Minibinder variants against an actinomycete flavin reductase

The target was a flavin reductase from Actinomycetes.

Target sequence: MSRHGVPPVAVGPKMPSEHLPLRPLWLCRRCGQPWPCGAAKLALLAEYREVPVSLFLYLASCLHDAIDDLHRLNPSVTGSAAELFDRFLGWPARVACPPRA

Starting binder: MSLPEAVKEYFDTVEFLMDQGEKYFLIILIVAVRGLRLARILILETGSKELKKVVRDFLKRLKKKHPKLLKKYFKKLSKKQKKDYLEVEKFVFA

The two are predicted to dock like this:
């Protein structure tokens, strides 16, 4: 069974991409840029090439966690929320599988 | 992109996935409930009537397009998930 949608529980890591998120600030562990960074995006597109639904579910889960983490750190999430939606979900929908309509 | 536009794209994608059938409906519903809760927070913080309409319209379409699947899988949600859904529904239709 494919383990691409690794459960959020603390599972012993496979050899994942080094460009992984560092919570709670959601910076890339390797390059320090906001995650997903460019390298993380390329790795995710390659890994999930055949399973775009799984990529969306993973990124949506990450987005929700990021909003919760950042809201807990600063309850006034003014101005950043639209950026978070675009950062996590705006890029694969435009290139991989746009919504019907 | 504005916040209402970004959230609309998100819910349009959720709706597209729900339209694919029953197999993944529960997990997509669970994801959607989290998105609804977060969207309510954003509506309250921004005061955006447009964002509120985006969420209201999503719920209208969900209930119109998938009433039987929603009823079936709503009862499988956790108590917190049910509460979050109902709180958002009450909020956007008030």
């Amino acid at each position: 069974m494919s383990r691409h949608g690794v459960p959020p529980v603390a599972v012993g890591p496979k050899m994942p991409s080094e460009h992984l998120p560092l919570r709670p600030l959601w910076l890339c562990r390797r390059c320090g840029q906001p995650w997903p960074c460019g390298a993380a995006k390329l790795a995710l597109l390659a890994e999930y090439r055949e399973v775009p639904v799984s990529l969306f579910l993973y990124l949506a889960s990450c987005l929700h966690d990021a909003i919760d983490d950042l809201h807990r750190l600063n309850p006034s999430v003014t101005g950043s929320a639209a950026e978070l939606f675009d950062r996590f979900l705006g890029w694969p929908a435009r290139v991989a599988c746009p919504p019907r309509a | 992109m504005s916040l209402p536009e970004a959230v609309k794209e998100y819910f349009d994608t959720v709706e597209f996935l729900m339209d694919q059938g029953e197999k993944y409906f529960l997990i997509i519903l669970i994801v959607a409930v989290r998105g609804l809760r977060l969207a309510r927070i954003l509506i309250l913080e921004t005061g955006s009537k447009e964002l509120k309409k985006v969420v209201r319209d999503f719920l209208k379409r969900l209930k119109k397009k998938h009433p039987k699947l929603l009823k079936k899988y709503f009862k499988k949600l956790s108590k917190k998930q049910k509460k979050d859904y109902l709180e958002v529904e009450k909020f956007v239709f008030a």

Every structure and every judgment of binding here came from computation, and none was measured experimentally.

The first design, with binder mutations Met1→Tyr and Arg34→Met, was predicted to bind worse than the start, which remained the parent, the best design so far. Arg34, on helix 2, had lain against target His64 and formed salt bridges with target Asp65 and Asp68, while Met1 only grazed the target. The variant could not be placed reliably. Losing the salt bridges was a plausible cause, though neither mutation was tested alone.

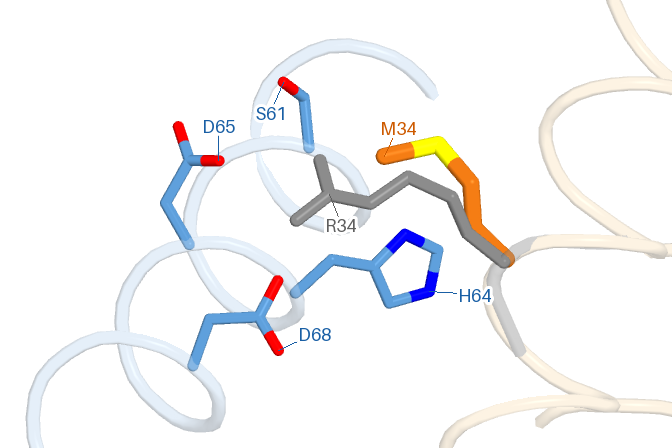
Arg34→Met overlaid on the parent's pose, with the old side chain gray, the new one orange, and target Ser61, His64, Asp65 and Asp68 blue. These views use one predicted model apiece and draw its polar contacts as dashes; the text goes by what most predictions agree on, which may be fewer bonds.

Predicted affinity fell with Tyr10→Ser and Leu42→Met. On helix 1, Tyr10 had touched target Phe56, Phe85 and Leu89 and hydrogen-bonded to target His64; on helix 2, Leu42 had met target Ala81. No dependable pose emerged. Serine was probably too small to replace the ring, but either mutation could have contributed.

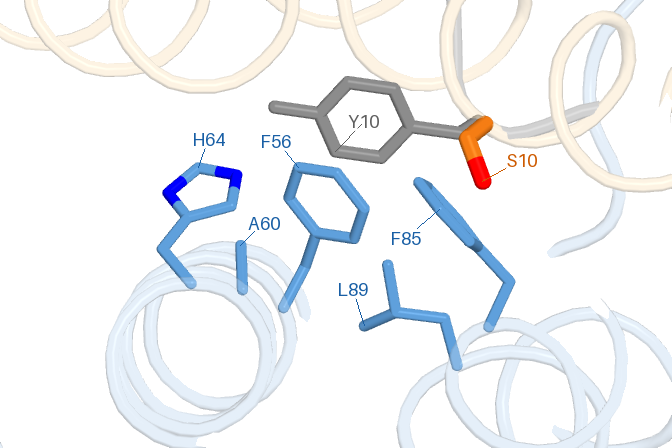
Tyr10→Ser overlaid on the parent's pose, near target Phe56, His64, Phe85 and Leu89.

Leu42→Gln alone was inferior by the score and left the binding mode uncertain. A polar amide may have been a poor substitute for leucine against the methyl group of target Ala81.

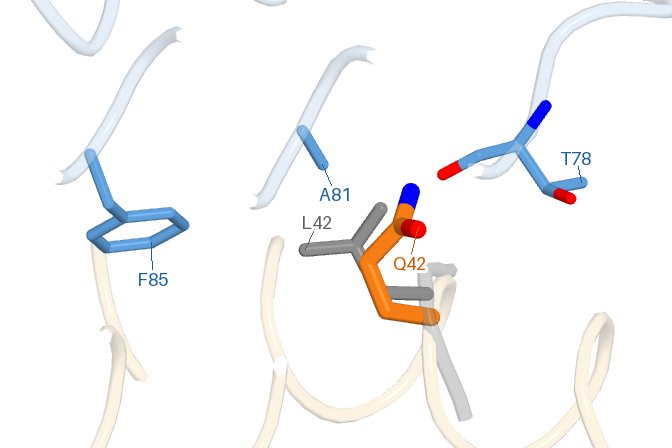
Leu42→Gln with target Thr78, Ala81 and Phe85.

With Ala6→Gln, on helix 1, predicted affinity rose sharply. Alanine had contacted target Phe85. Glutamine kept that contact and reached target Ala82, hydrogen-bonding to its backbone, which likely helped anchor the helix. Binder Leu3, Glu9 and Phe16 also gained contacts with target Phe85, Arg94 and Val95, respectively. This design became the parent.

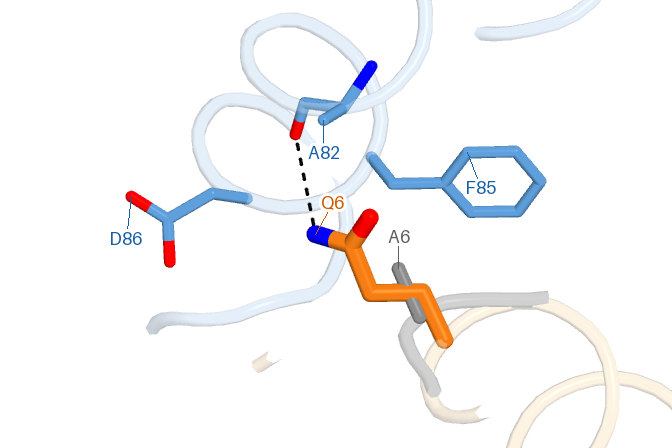
Ala6→Gln with target Ala82, Phe85 and Asp86.

The design carrying Phe16→Val and Arg37→His was predicted to bind far worse. Phe16, on helix 1, had rested on target Val95 and Ala96, and Arg37, on helix 2, had formed a salt bridge with target Asp68. The variant had no trustworthy placement. A smaller hydrophobic side chain, a mostly neutral histidine, or both could have been responsible.

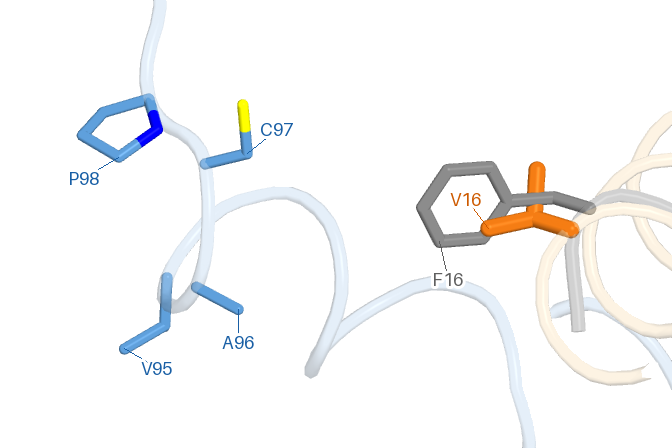
Phe16→Val with target Val95, Ala96, Cys97 and Pro98.

Leu42→Phe lowered predicted affinity steeply. Leucine had touched target Val77 and Ala81, whereas the ring met target Ile67, Thr78, Ala81 and Phe85. However, binder Gln6 lost its hydrogen bond to the target backbone, and binder Glu9 its salt bridge with target Arg94. In this parent, accommodating the ring may have disturbed helix 1.

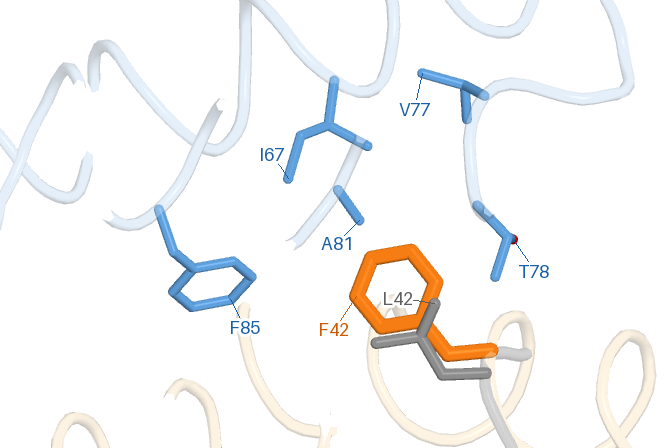
Leu42→Phe among target Ile67, Val77, Thr78, Ala81 and Phe85.

Ile28→Leu and Leu38→His, both on helix 2, left predicted affinity about unchanged. Leu28 settled against target Leu57, which isoleucine had only brushed. His38 retained leucine's contacts with target His64 and Ile67, gave up target Phe85, and hydrogen-bonded to target His64 and Asp68. Elsewhere, binder Tyr24 gained target Val53 while binder Glu9 lost target Arg94. Gains and losses apparently balanced, and the parent was kept.

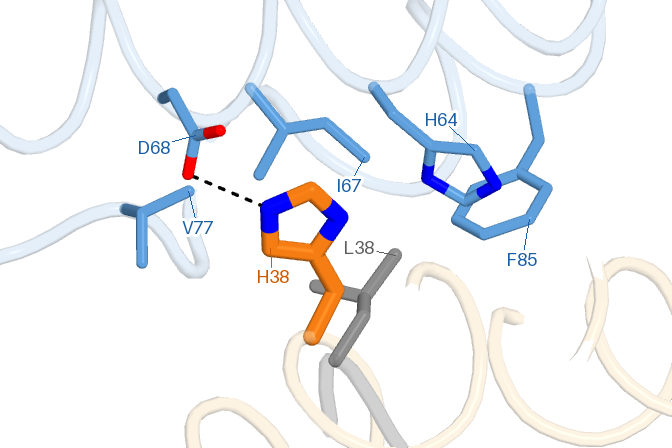
Leu38→His in the Leu28 design, with target His64, Ile67, Asp68 and Phe85.

On its own, Leu38→His was predicted to bind worse. Histidine made the same hydrogen bonds, but these seemingly did not offset its lost contact with target Phe85 and the separation of binder Glu9 and Phe16 from target Arg94 and Val95. By comparison, Leu28 appeared to have compensated in the preceding design.

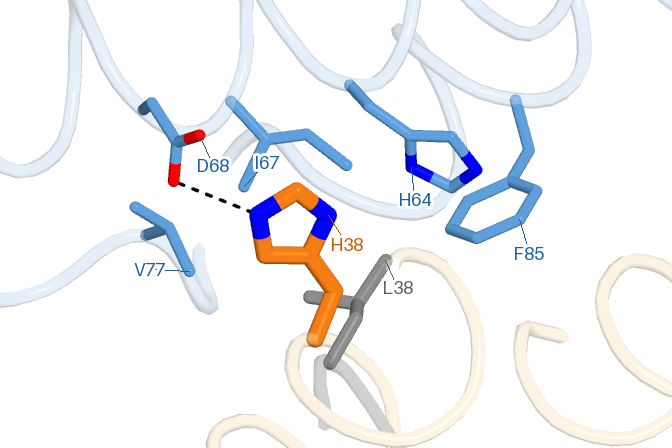
Leu38→His alone, with target His64, Ile67, Asp68 and Phe85.

Met1→Gln, at the binder's N-terminus, was far inferior by the score. Methionine had made no consistent contact, and glutamine merely skimmed target Arg94. The binder shifted, taking its Leu3 off target Ala81 and Phe85, and its Gln6 hydrogen-bonded to target Asp86 instead of Ala82. The local contacts did not explain the shift.

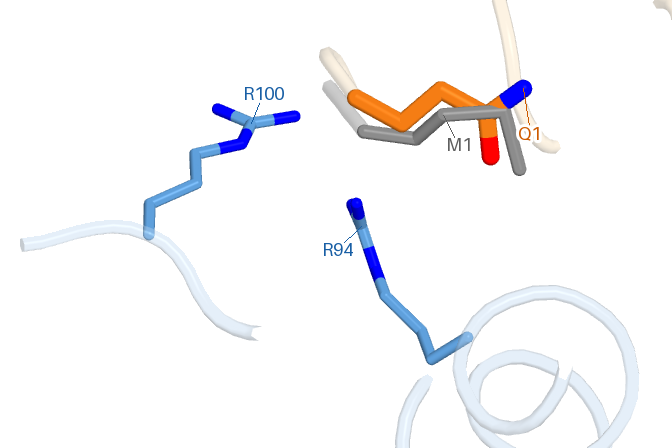
Met1→Gln near target Arg94 and Arg100, with the parent overlaid on the new pose.

Predicted affinity fell heavily with Val7→Trp. Valine, on helix 1, had sat against target Phe85, and the variant found no convincing pose. The much larger indole probably did not fit there.

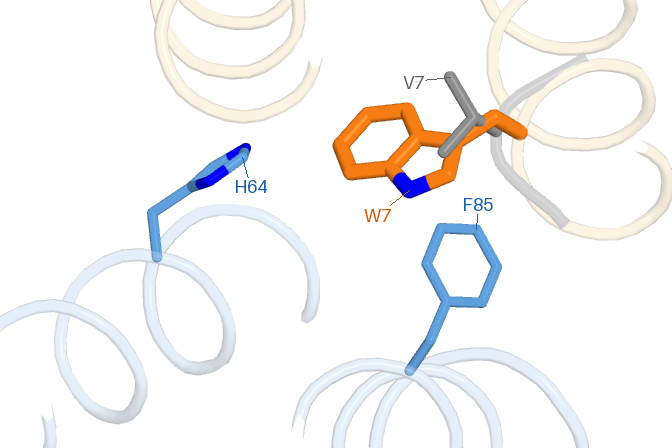
Val7→Trp with target His64 and Phe85.

Combining Ile27→Gly with Leu38→His gave a design predicted to bind better. His38 again hydrogen-bonded to target His64 and Asp68, and binder Gln6, Tyr10 and Tyr24 gained packing against target Asp86, His64 and Val53, respectively, although Gln6 lost its backbone bond. Since His38 alone had been unfavorable, Gly27 made the difference in this pairing. Its contacts did not show why: on helix 2, isoleucine had no persistent target contact, and glycine scarcely reached target Leu57. Both mutations were carried forward.

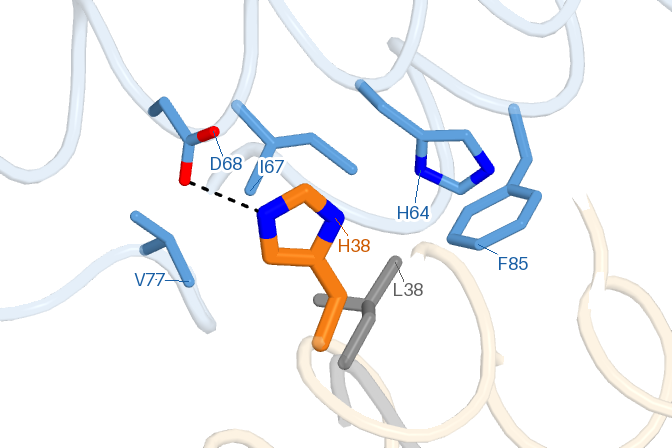
Leu38→His in the Gly27 design, with target His64, Ile67, Asp68 and Phe85.

The design with Met1→Arg and Thr46→Ile was roughly level with the parent by the score. Either residue at position 1 only grazed target Ala82, and either at position 46, on helix 2, leaned on target Thr78, suggesting that the binder threonine's hydroxyl mattered little. Neither mutation was retained.

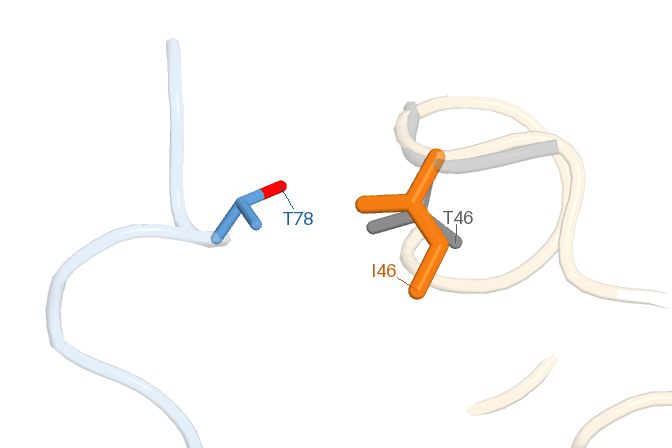
Thr46→Ile beside target Thr78.

Arg37→Tyr together with Leu42→Phe raised predicted affinity. Tyr37 gave up the salt bridge and hardly touched target Asp68. Phe42 kept leucine's contacts with target Val77 and Ala81 and added target Ile67, Thr78 and Phe85. Binder Leu3 gained target Thr78 and Phe85, and binder Arg34 hydrogen-bonded to the backbone of target Ser61. Phe42 had been strongly unfavorable earlier, so its effect probably depended on Gly27, Tyr37 or His38, though no design separated these. This became the parent.

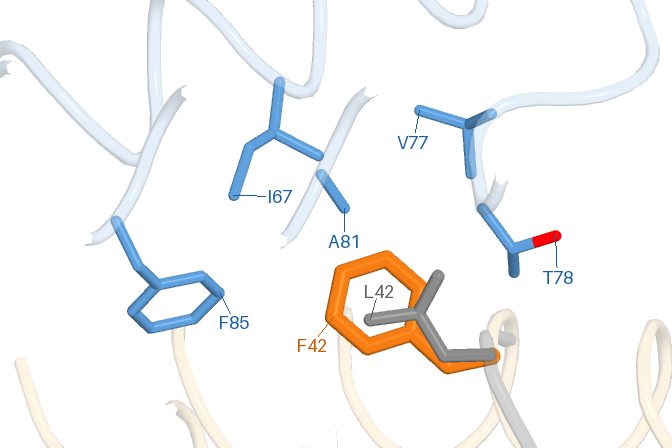
Leu42→Phe in the Tyr37 design, among target Ile67, Val77, Thr78, Ala81 and Phe85.

Leu17→Tyr, on helix 1, made little difference to predicted affinity. Tyrosine preserved the contacts with target Val53 and Phe56 and added target Pro52, but binder Leu3 lost target Thr78 and binder Arg34 its bond to target Ser61. The exchange seemed even, and Leu17 stayed.

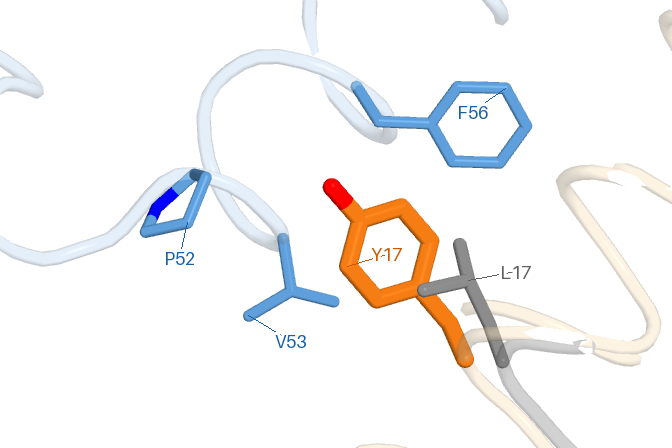
Leu17→Tyr with target Pro52, Val53 and Phe56.

Gly35→Asn, on helix 2, was predicted to bind much worse. Glycine had made only glancing contact with target His64. Asparagine pressed against target His64 and Phe85, while binder Leu3, Gln6 and Ile41 lost target Thr78, Asp86 and His71, respectively. The added side chain may have wedged the surfaces apart.

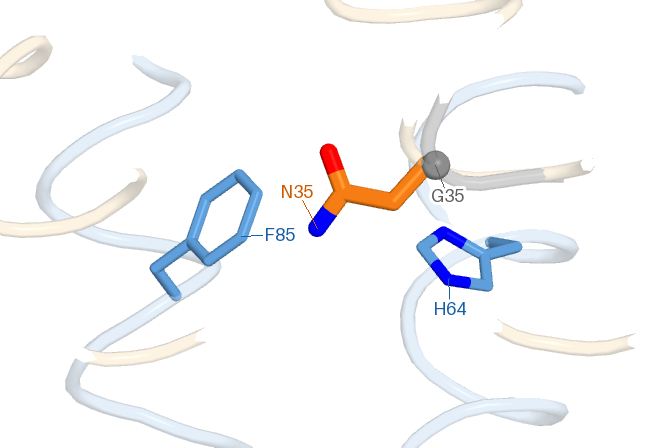
Gly35→Asn with target His64 and Phe85.

Gly35→Ile with His38→Leu was greatly inferior by the score, and its pose was unresolved. Leucine could not supply histidine's hydrogen bonds to target His64 and Asp68, and isoleucine plausibly crowded position 35, as asparagine may have done. Their separate effects were unknown.

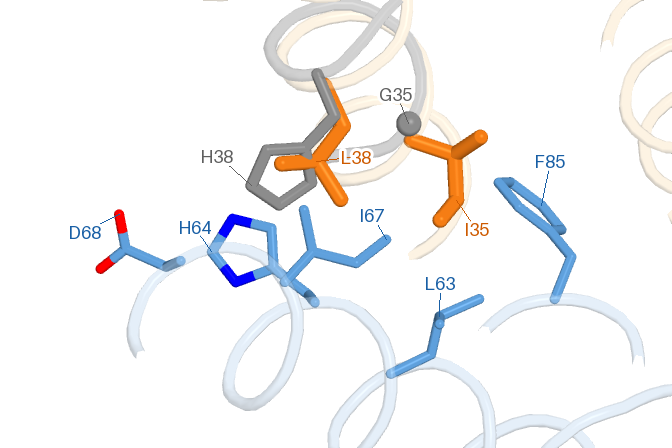
Gly35→Ile and His38→Leu with target Leu63, His64, Ile67, Asp68 and Phe85.

The best design overall carried Ala6→Gln, Ile27→Gly, Arg37→Tyr, Leu38→His and Leu42→Phe. It was predicted to bind far better than the start, with a confidently modelled interface.

Final binder: MSLPEQVKEYFDTVEFLMDQGEKYFLGILIVAVRGLYHARIFILETGSKELKKVVRDFLKRLKKKHPKLLKKYFKKLSKKQKKDYLEVEKFVFA

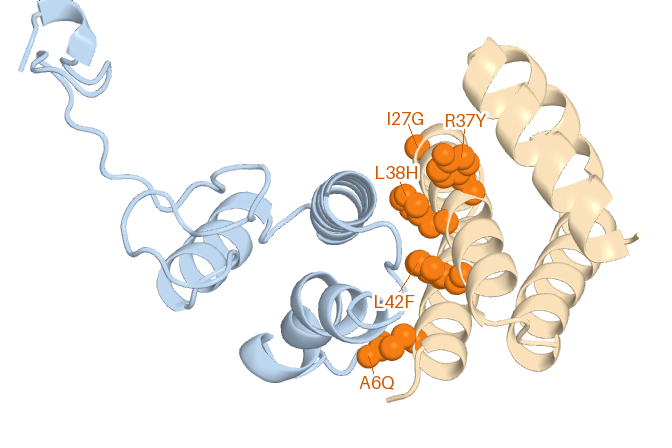
The final complex, with the target pale blue, the binder pale orange, and side chains that differ from the start as orange spheres.

On binder helix 1, the predictions favored a largely hydrophobic face: Leu3 and Val7 against target Phe85, Tyr10 spanning target Phe56, His64, Phe85 and Leu89, and Thr13, Val14 and Leu17 over target Phe56. Glutamine at position 6 extended that face along target Ala82 and Asp86. On helix 2, they favored a positive Arg34 beside target Asp65 and Asp68, a hydrogen-bonding His38 when paired with Gly27, and an aromatic Phe42 in the company of those two and Tyr37. Binder Glu45 added hydrogen bonds to the target loop from Ser76 to Thr78.

The predictions disfavored great bulk at binder position 7, larger residues in place of Gly35, and glutamine at positions 1 or 42. They also argued for judging mutations in combination, since His38 and Phe42 each lowered predicted affinity when introduced alone, yet both belonged to the best design.